# Mutating a minibinder against a bacterial Ig domain

The starting design was a helical minibinder of 92 residues, with no reliably predicted position on its target, an Ig domain-containing protein from the Rhizobium/Agrobacterium group.

Target sequence: MTPFAVTYGGNRFAWSTRESVLVMPDVAGGSGRYVYALATATPLPAGLSFNSATGVFSGHVQVAGDFQFSILVWDSATGAMTTAVARIVVVK

Starting design: DEEEEKELIEILQRMFRSLIRRFEKMKEITDEEEREKAKERLIRNLKVLLEFIDEAPEQYEEYEDEESPEEIPEFLKKMRAMLENALEEVEQ

Predicted starting complex, target first:
Amino acid sequence: MTPFAVTYGGNRFAWSTRESVLVMPDVAGGSGRYVYALATATPLPAGLSFNSATGVFSGHVQVAGDFQFSILVWDSATGAMTTAVARIVVVK
Amino acid sequence: DEEEEKELIEILQRMFRSLIRRFEKMKEITDEEEREKAKERLIRNLKVLLEFIDEAPEQYEEYEDEESPEEIPEFLKKMRAMLENALEEVEQ
């Protein structure tokens, strides 16, 4: 059985306020059918969106910041669950 | 936002229902080694959900609204209680 693990560590470390962000999860193990839940108490900066079906953060963030999000990830076919952290650094 | 809160609730409900279904299926497993592995996975998943829910309530204390109590906080409190009961049952 391959352990189910999710990481956001394969993305660029920092993004410019002048470019679009694209931050994707890397998934190991599991069935390929995942559901992602983002903690709503960690507000997304204006312009950034999160897709619960793909786990992808995308959009144009116009405010510099060091943003960190907790994501609950569920492989609905196997029942496996885990958490991941995404750090998105935006600079002017 | 209210739509994002509803999505989180729906995802958590789906995950809880999946855990309950898997717990019932675990009781049907006749091979002791397989049953113990299923039990270990259930315990792990229940703990992941409990940790996620414990993180969320503290953040919603800032959001406590004098007029309109908290669909999310009441739901999370109920879900936490159900998860704790399920964990106790599985560990026996």

All structures and outcomes here were computed, and none was measured. Each variant was built on the best design so far, the incumbent, and compared with it. Residues belong to the binder unless marked as the target's.

1. R14M, N45I and Q59G together were predicted to impair binding. They removed a charge from helix 1 and two amides from helix 2. Neither design had a dependable pose, so contacts could not explain the result.

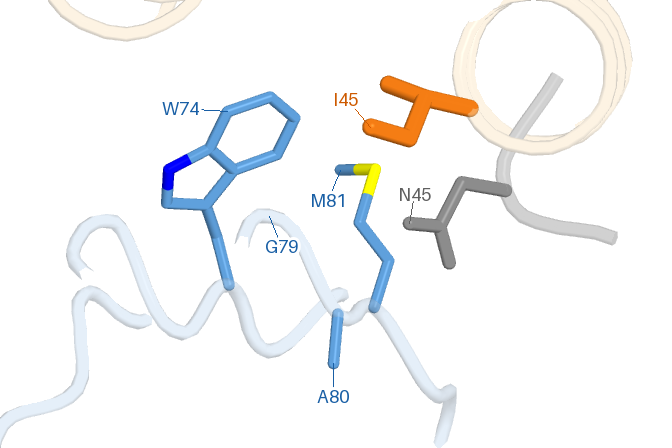
N45I near target W74, G79, A80 and M81, with the old side chain gray, the new one orange and target residues blue. Here and below, any dashes link polar atoms that lie close in one sampled model; the text follows the consensus of the predictions, so the two can differ.

2. With I11R and R22Q, computed binding went down. Helix 1 traded a hydrophobic side chain for arginine and lost an arginine farther along, while its placement remained uncertain.

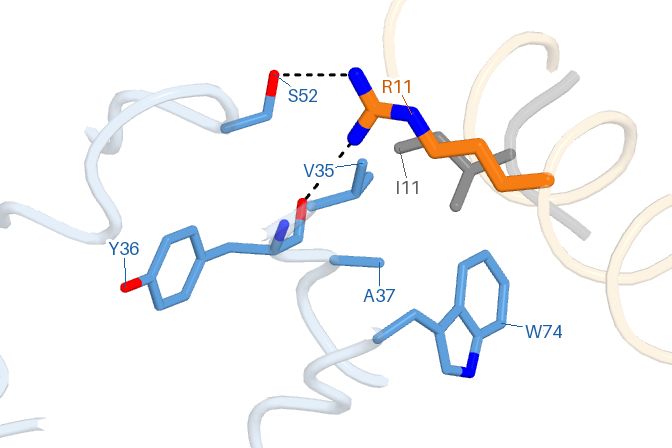
I11R near target V35, Y36, A37, S52 and W74.

3. R22E, F52Q and E55R had a negative predicted effect. Two charges were reversed and an aromatic ring left helix 2, again with no trustworthy interface to inspect.

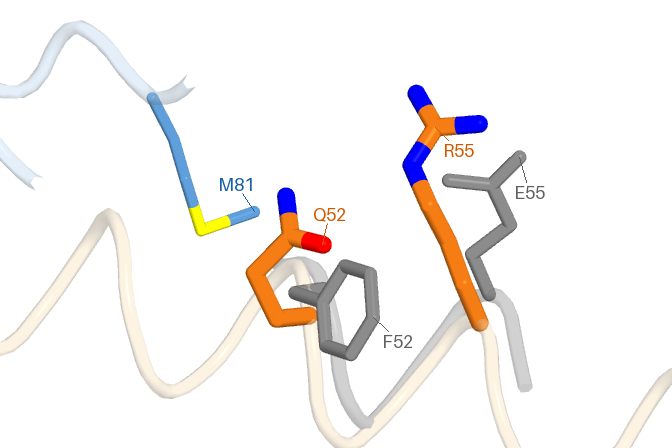
F52Q and E55R near target M81, with the old binder overlaid on the new pose.

4. The variant with E7Y, R14V and N45V was expected to be a weaker binder. Making these three polar positions more hydrophobic did not settle it on the target.

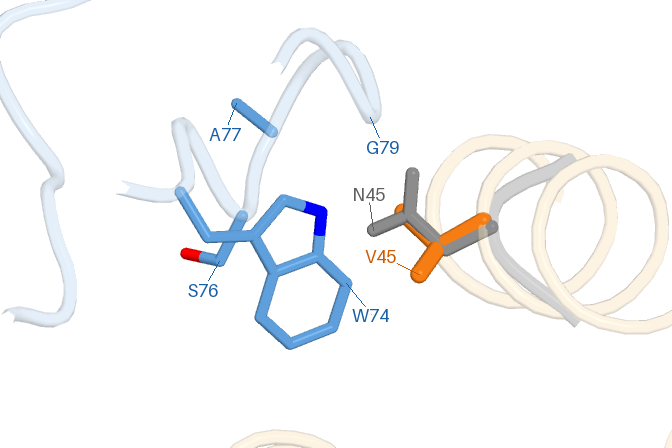
N45V near target W74, S76, A77 and G79, with the old binder overlaid on the new pose.

5. M15R, R22K and Q59N were predicted to be harmful. The charge added at position 15 in helix 1 was the sharpest chemical change, but no reliable contacts tied the result to it.

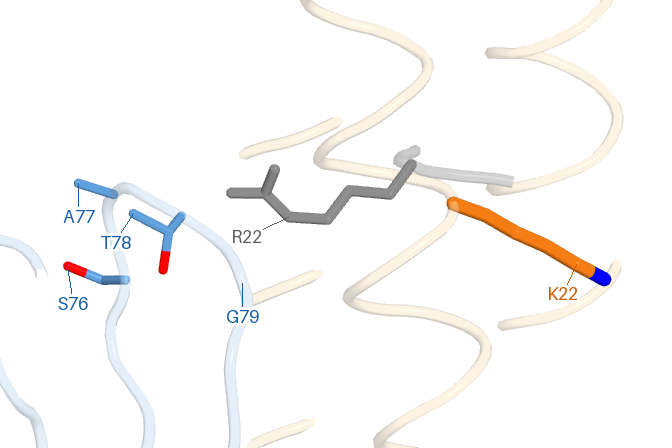
R22K beside target S76, A77, T78 and G79.

6. R22Y and F52M lowered computed binding. Helix 1 gained a ring and helix 2 lost one, and the pose stayed unresolved. The starting design was still the incumbent.

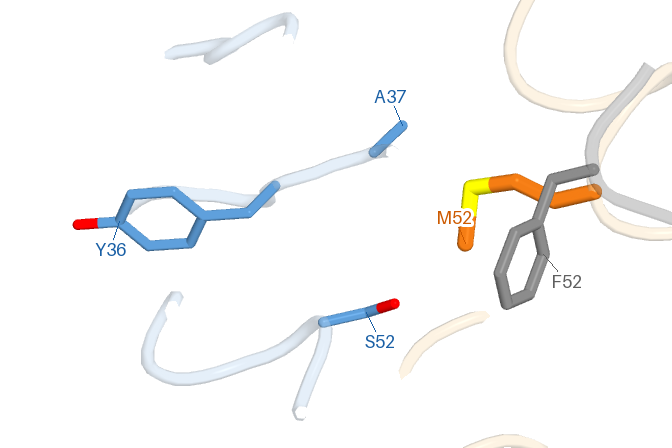
F52M near target Y36, A37 and S52, with the old binder overlaid on the new pose.

7. L49M and P57I, both in helix 2, were predicted to improve binding greatly, and this variant became the incumbent. A well-defined pose appeared, with M49 against target M81 and I57 making no lasting target contact. Flexible methionine may have fitted better than branched leucine, and removing proline may have steadied the helix, but neither mutation was tried alone.

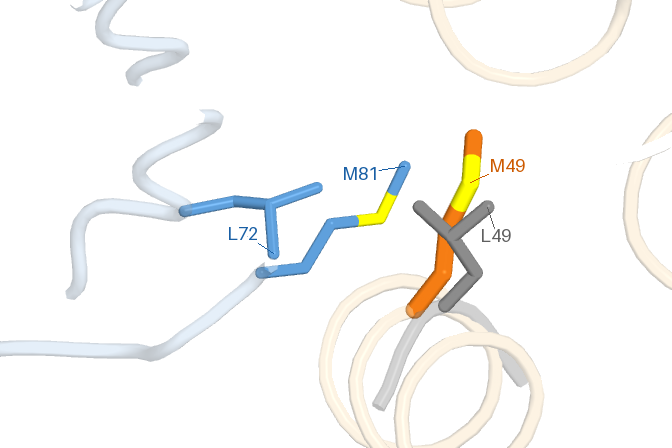
L49M beside target L72 and M81.

8. With I11Q, M15W and M49Y, computed binding fell sharply. In the incumbent, I11 rested on target V35, M15 on target L72, W74 and M81, and M49 on target M81. The variant had no clear pose, perhaps because two bulky rings crowded this hydrophobic patch while glutamine made its edge polar.

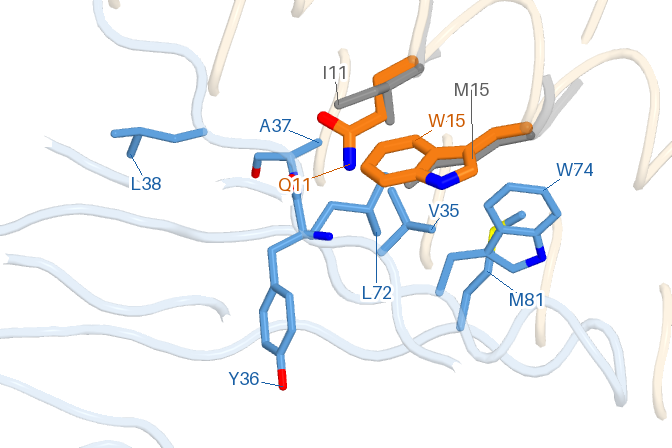
M15W and I11Q overlaid on the earlier pose, near target V35, L72, W74 and M81.

9. For I11M, N45Y and Y60V, the predicted effect was strongly negative, and the binder could no longer be placed reliably. N45 had hydrogen-bonded to the target backbone at G79 and M81, a short amide's job that tyrosine probably could not take over. The contacts of I11 with target V35 and of Y60 with target T40 and A41 were also at stake.

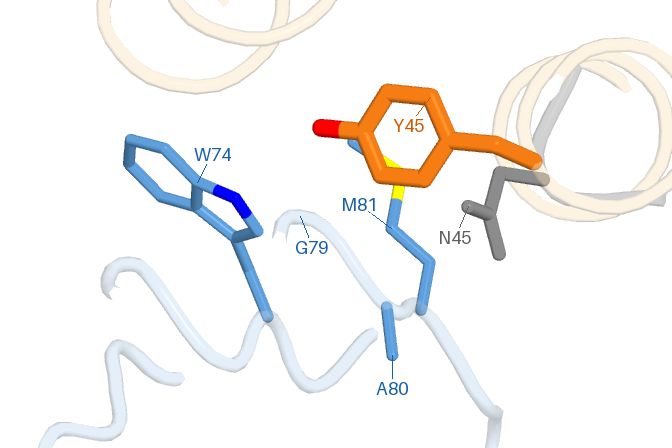
N45Y overlaid on the earlier pose, near target W74, G79, A80 and M81.

10. E7T, L12I and Y63N were predicted to impair binding. T7 lost glutamate's hydrogen bond to target S52, and N63 only grazed target A41, where tyrosine had packed. Both replacements may have been too short. Position 12 stayed marginal, while I11 gained target A37 and L8 lost target A39.

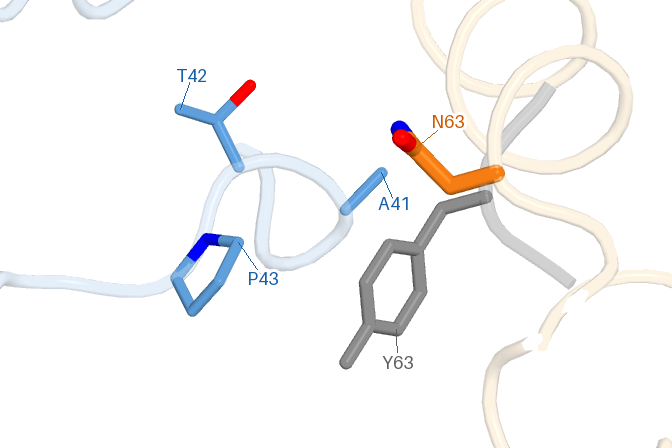
Y63N beside target A41, T42 and P43.

11. R14M, Y60F and Y63V raised computed binding and were carried forward. M14 still lay against target W74, F60 against target T40 and A41, and V63 against target A41. Hydrogen bonds from Y60 to the target T40 backbone and from E55 to target S70 disappeared, while Q59 gained one to the target A41 backbone. Less polar side chains plausibly suited these largely nonpolar surfaces.

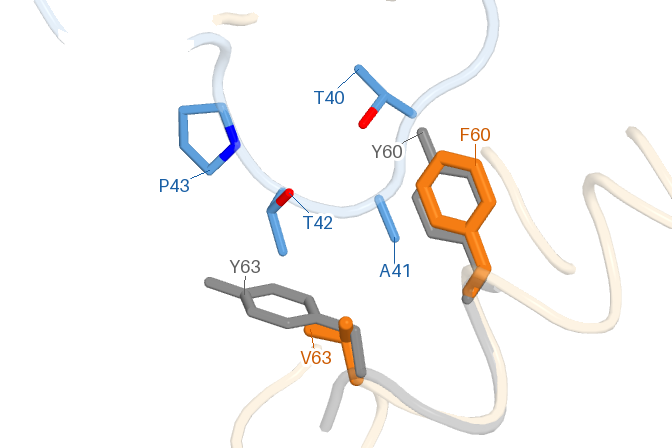
Y60F and Y63V beside target T40, A41, T42 and P43.

12. The variant with L8A and M14I was expected to be a much weaker binder. L8 had covered target A37 and A39, whereas alanine only brushed target L38. I14 kept the contact with target W74 and M15 gained target A37, but Q59 and V63 both lost their hold on target A41. Shrinking position 8 may have removed support for that end of the interface.

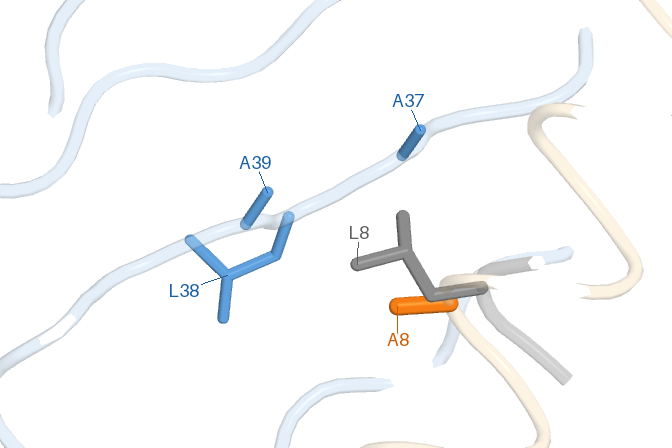
L8A beside target A37, L38 and A39.

13. R22Q, L42A and E70R were predicted to be helpful, giving a new incumbent. R22 had hydrogen-bonded to the target backbone at A77 and T78, and the shorter glutamine bonded to it at G79 instead. Positions 42, in helix 2, and 70, in a loop, had no consistent target contact before or after, and F52 lost its packing against target S70 and T83. These contacts did not clearly explain the gain.

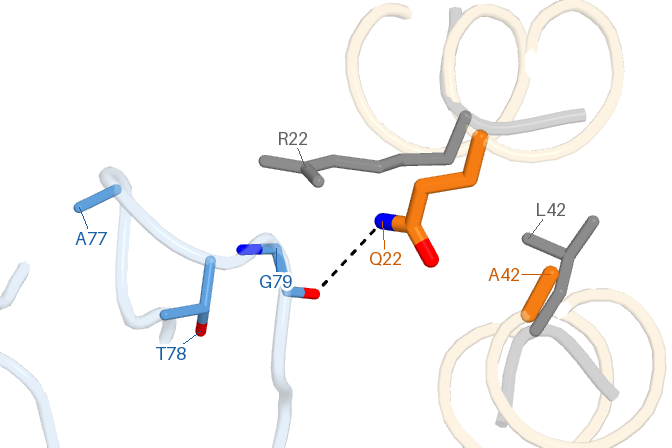
R22Q and L42A, shown with target A77, T78 and G79.

14. E4A, V48I and Q59L sent computed binding down. Position 4 stayed off the target, I48 met target M81 and T82 as valine had, and I11 gained target A37. Leucine at 59 could not keep glutamine's hydrogen bond to the target A41 backbone and only skimmed the surface, which seemed the likeliest cost.

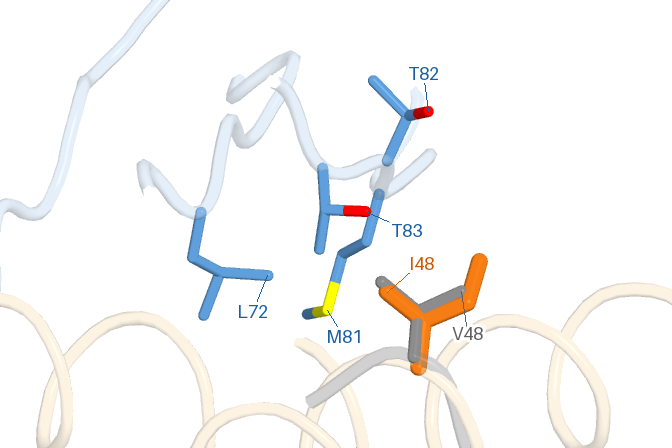
V48I beside target L72, M81, T82 and T83.

15. I11A, Q22E and Q59W were predicted to be very harmful, leaving no dependable pose. Alanine probably fell short of target V35, which I11 had touched. The glutamines had bonded to the target backbone at G79 and A41, and neither glutamate, which lacks a hydrogen-bond donor, nor bulky tryptophan was a likely substitute.

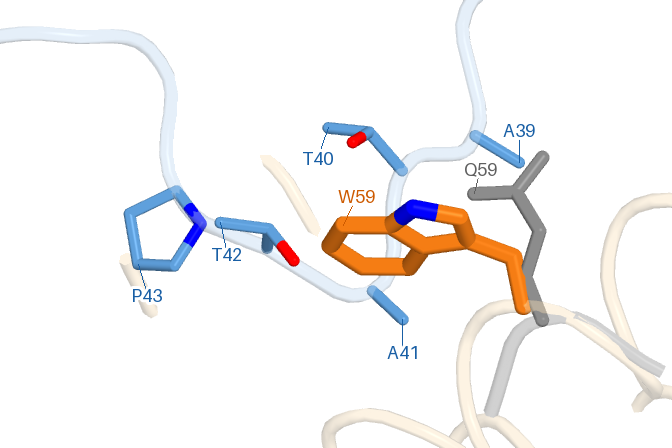
Q59W overlaid on the earlier pose, near target A39, T40, A41 and T42.

16. With M15W, L19I and Q59V, computed binding dropped steeply and the pose became uncertain. M15 and L19 had both pressed on target M81, and valine could not supply Q59's hydrogen bond. Both variants containing M15W lost their pose, suggesting limited room beside target L72, W74 and M81, although each carried other mutations.

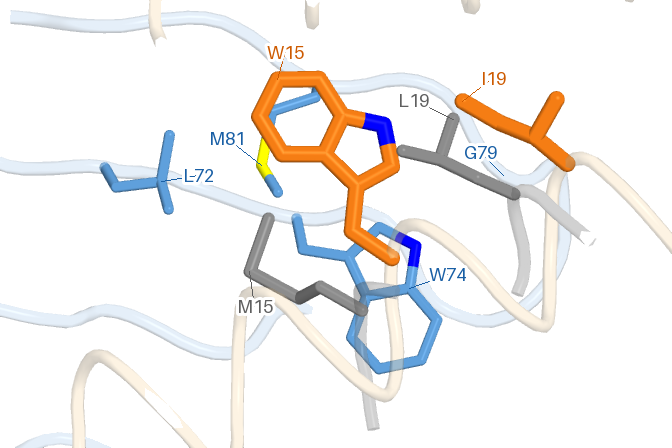
M15W and L19I near target L72, W74, G79 and M81.

17. E7D, F52E and V63M had a large negative predicted effect, with no convincing placement. F52 had lain against target A39, I71 and L72, where burying a carboxylate would probably be costly. The other mutations shortened the side chain that bonded to target S52 and lengthened the one against target A41.

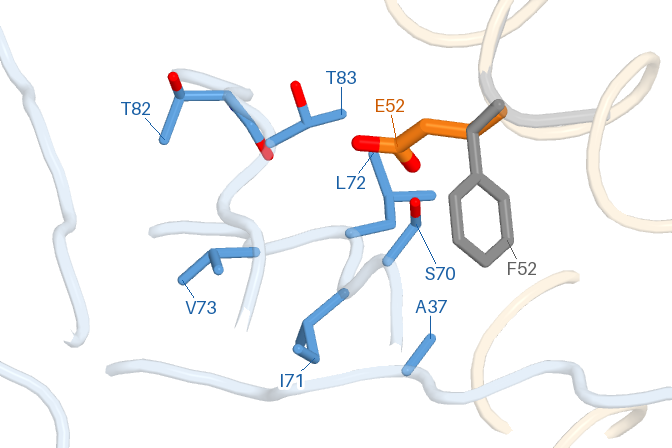
F52E overlaid on the earlier pose, near target A37, S70, I71 and L72.

18. I9V and A56L were predicted to weaken binding. Position 9 stayed clear of the target. L56 packed against target A39 and T40, where alanine had only grazed the former, and F52 regained target S70, but F60 lost target T40. The larger side chain may have displaced its neighbor.

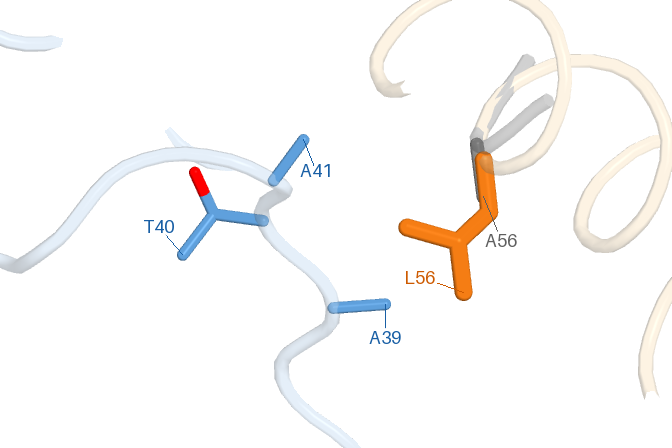
A56L beside target A39, T40 and A41.

The best design overall was variant 13, carrying R14M, R22Q, L42A, L49M, P57I, Y60F, Y63V and E70R. It had a confidently modelled interface and was predicted to bind far better than the start.

Final design: DEEEEKELIEILQMMFRSLIRQFEKMKEITDEEEREKAKERAIRNLKVMLEFIDEAIEQFEEVEDEESPREIPEFLKKMRAMLENALEEVEQ

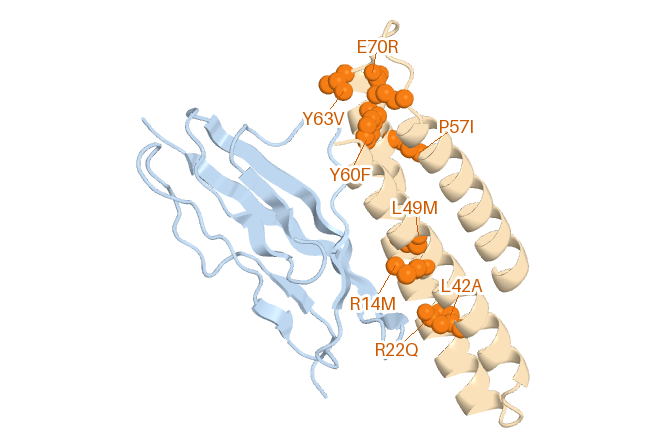
The final complex, with the target pale blue, the binder pale orange and side chains that differ from the start as orange spheres.

Against this target, the predictions favored two helices presenting a closely fitted hydrophobic face. Target M81 was surrounded by medium-sized nonpolar side chains, M15, L19, V48 and M49, while M14, M15 and S18 covered target W74. F52 set a ring against target A39, I71 and L72, and L8 and I11 reached target A39 and V35, respectively. F60 and V63 met the target loop around A41.

Polar side chains were favored where they had partners: the amides of Q22, N45 and Q59 on the target backbone, and E7 on target S52. The predictions also favored methionine at 49 paired with replacing the proline in helix 2.

Because mutations always came in groups, the warnings are inferences. The predictions disfavored large rings at 15, 45 and 49, alanine at 8 or 11, a charge at 52, extra bulk at 56, and giving up the glutamine at 59.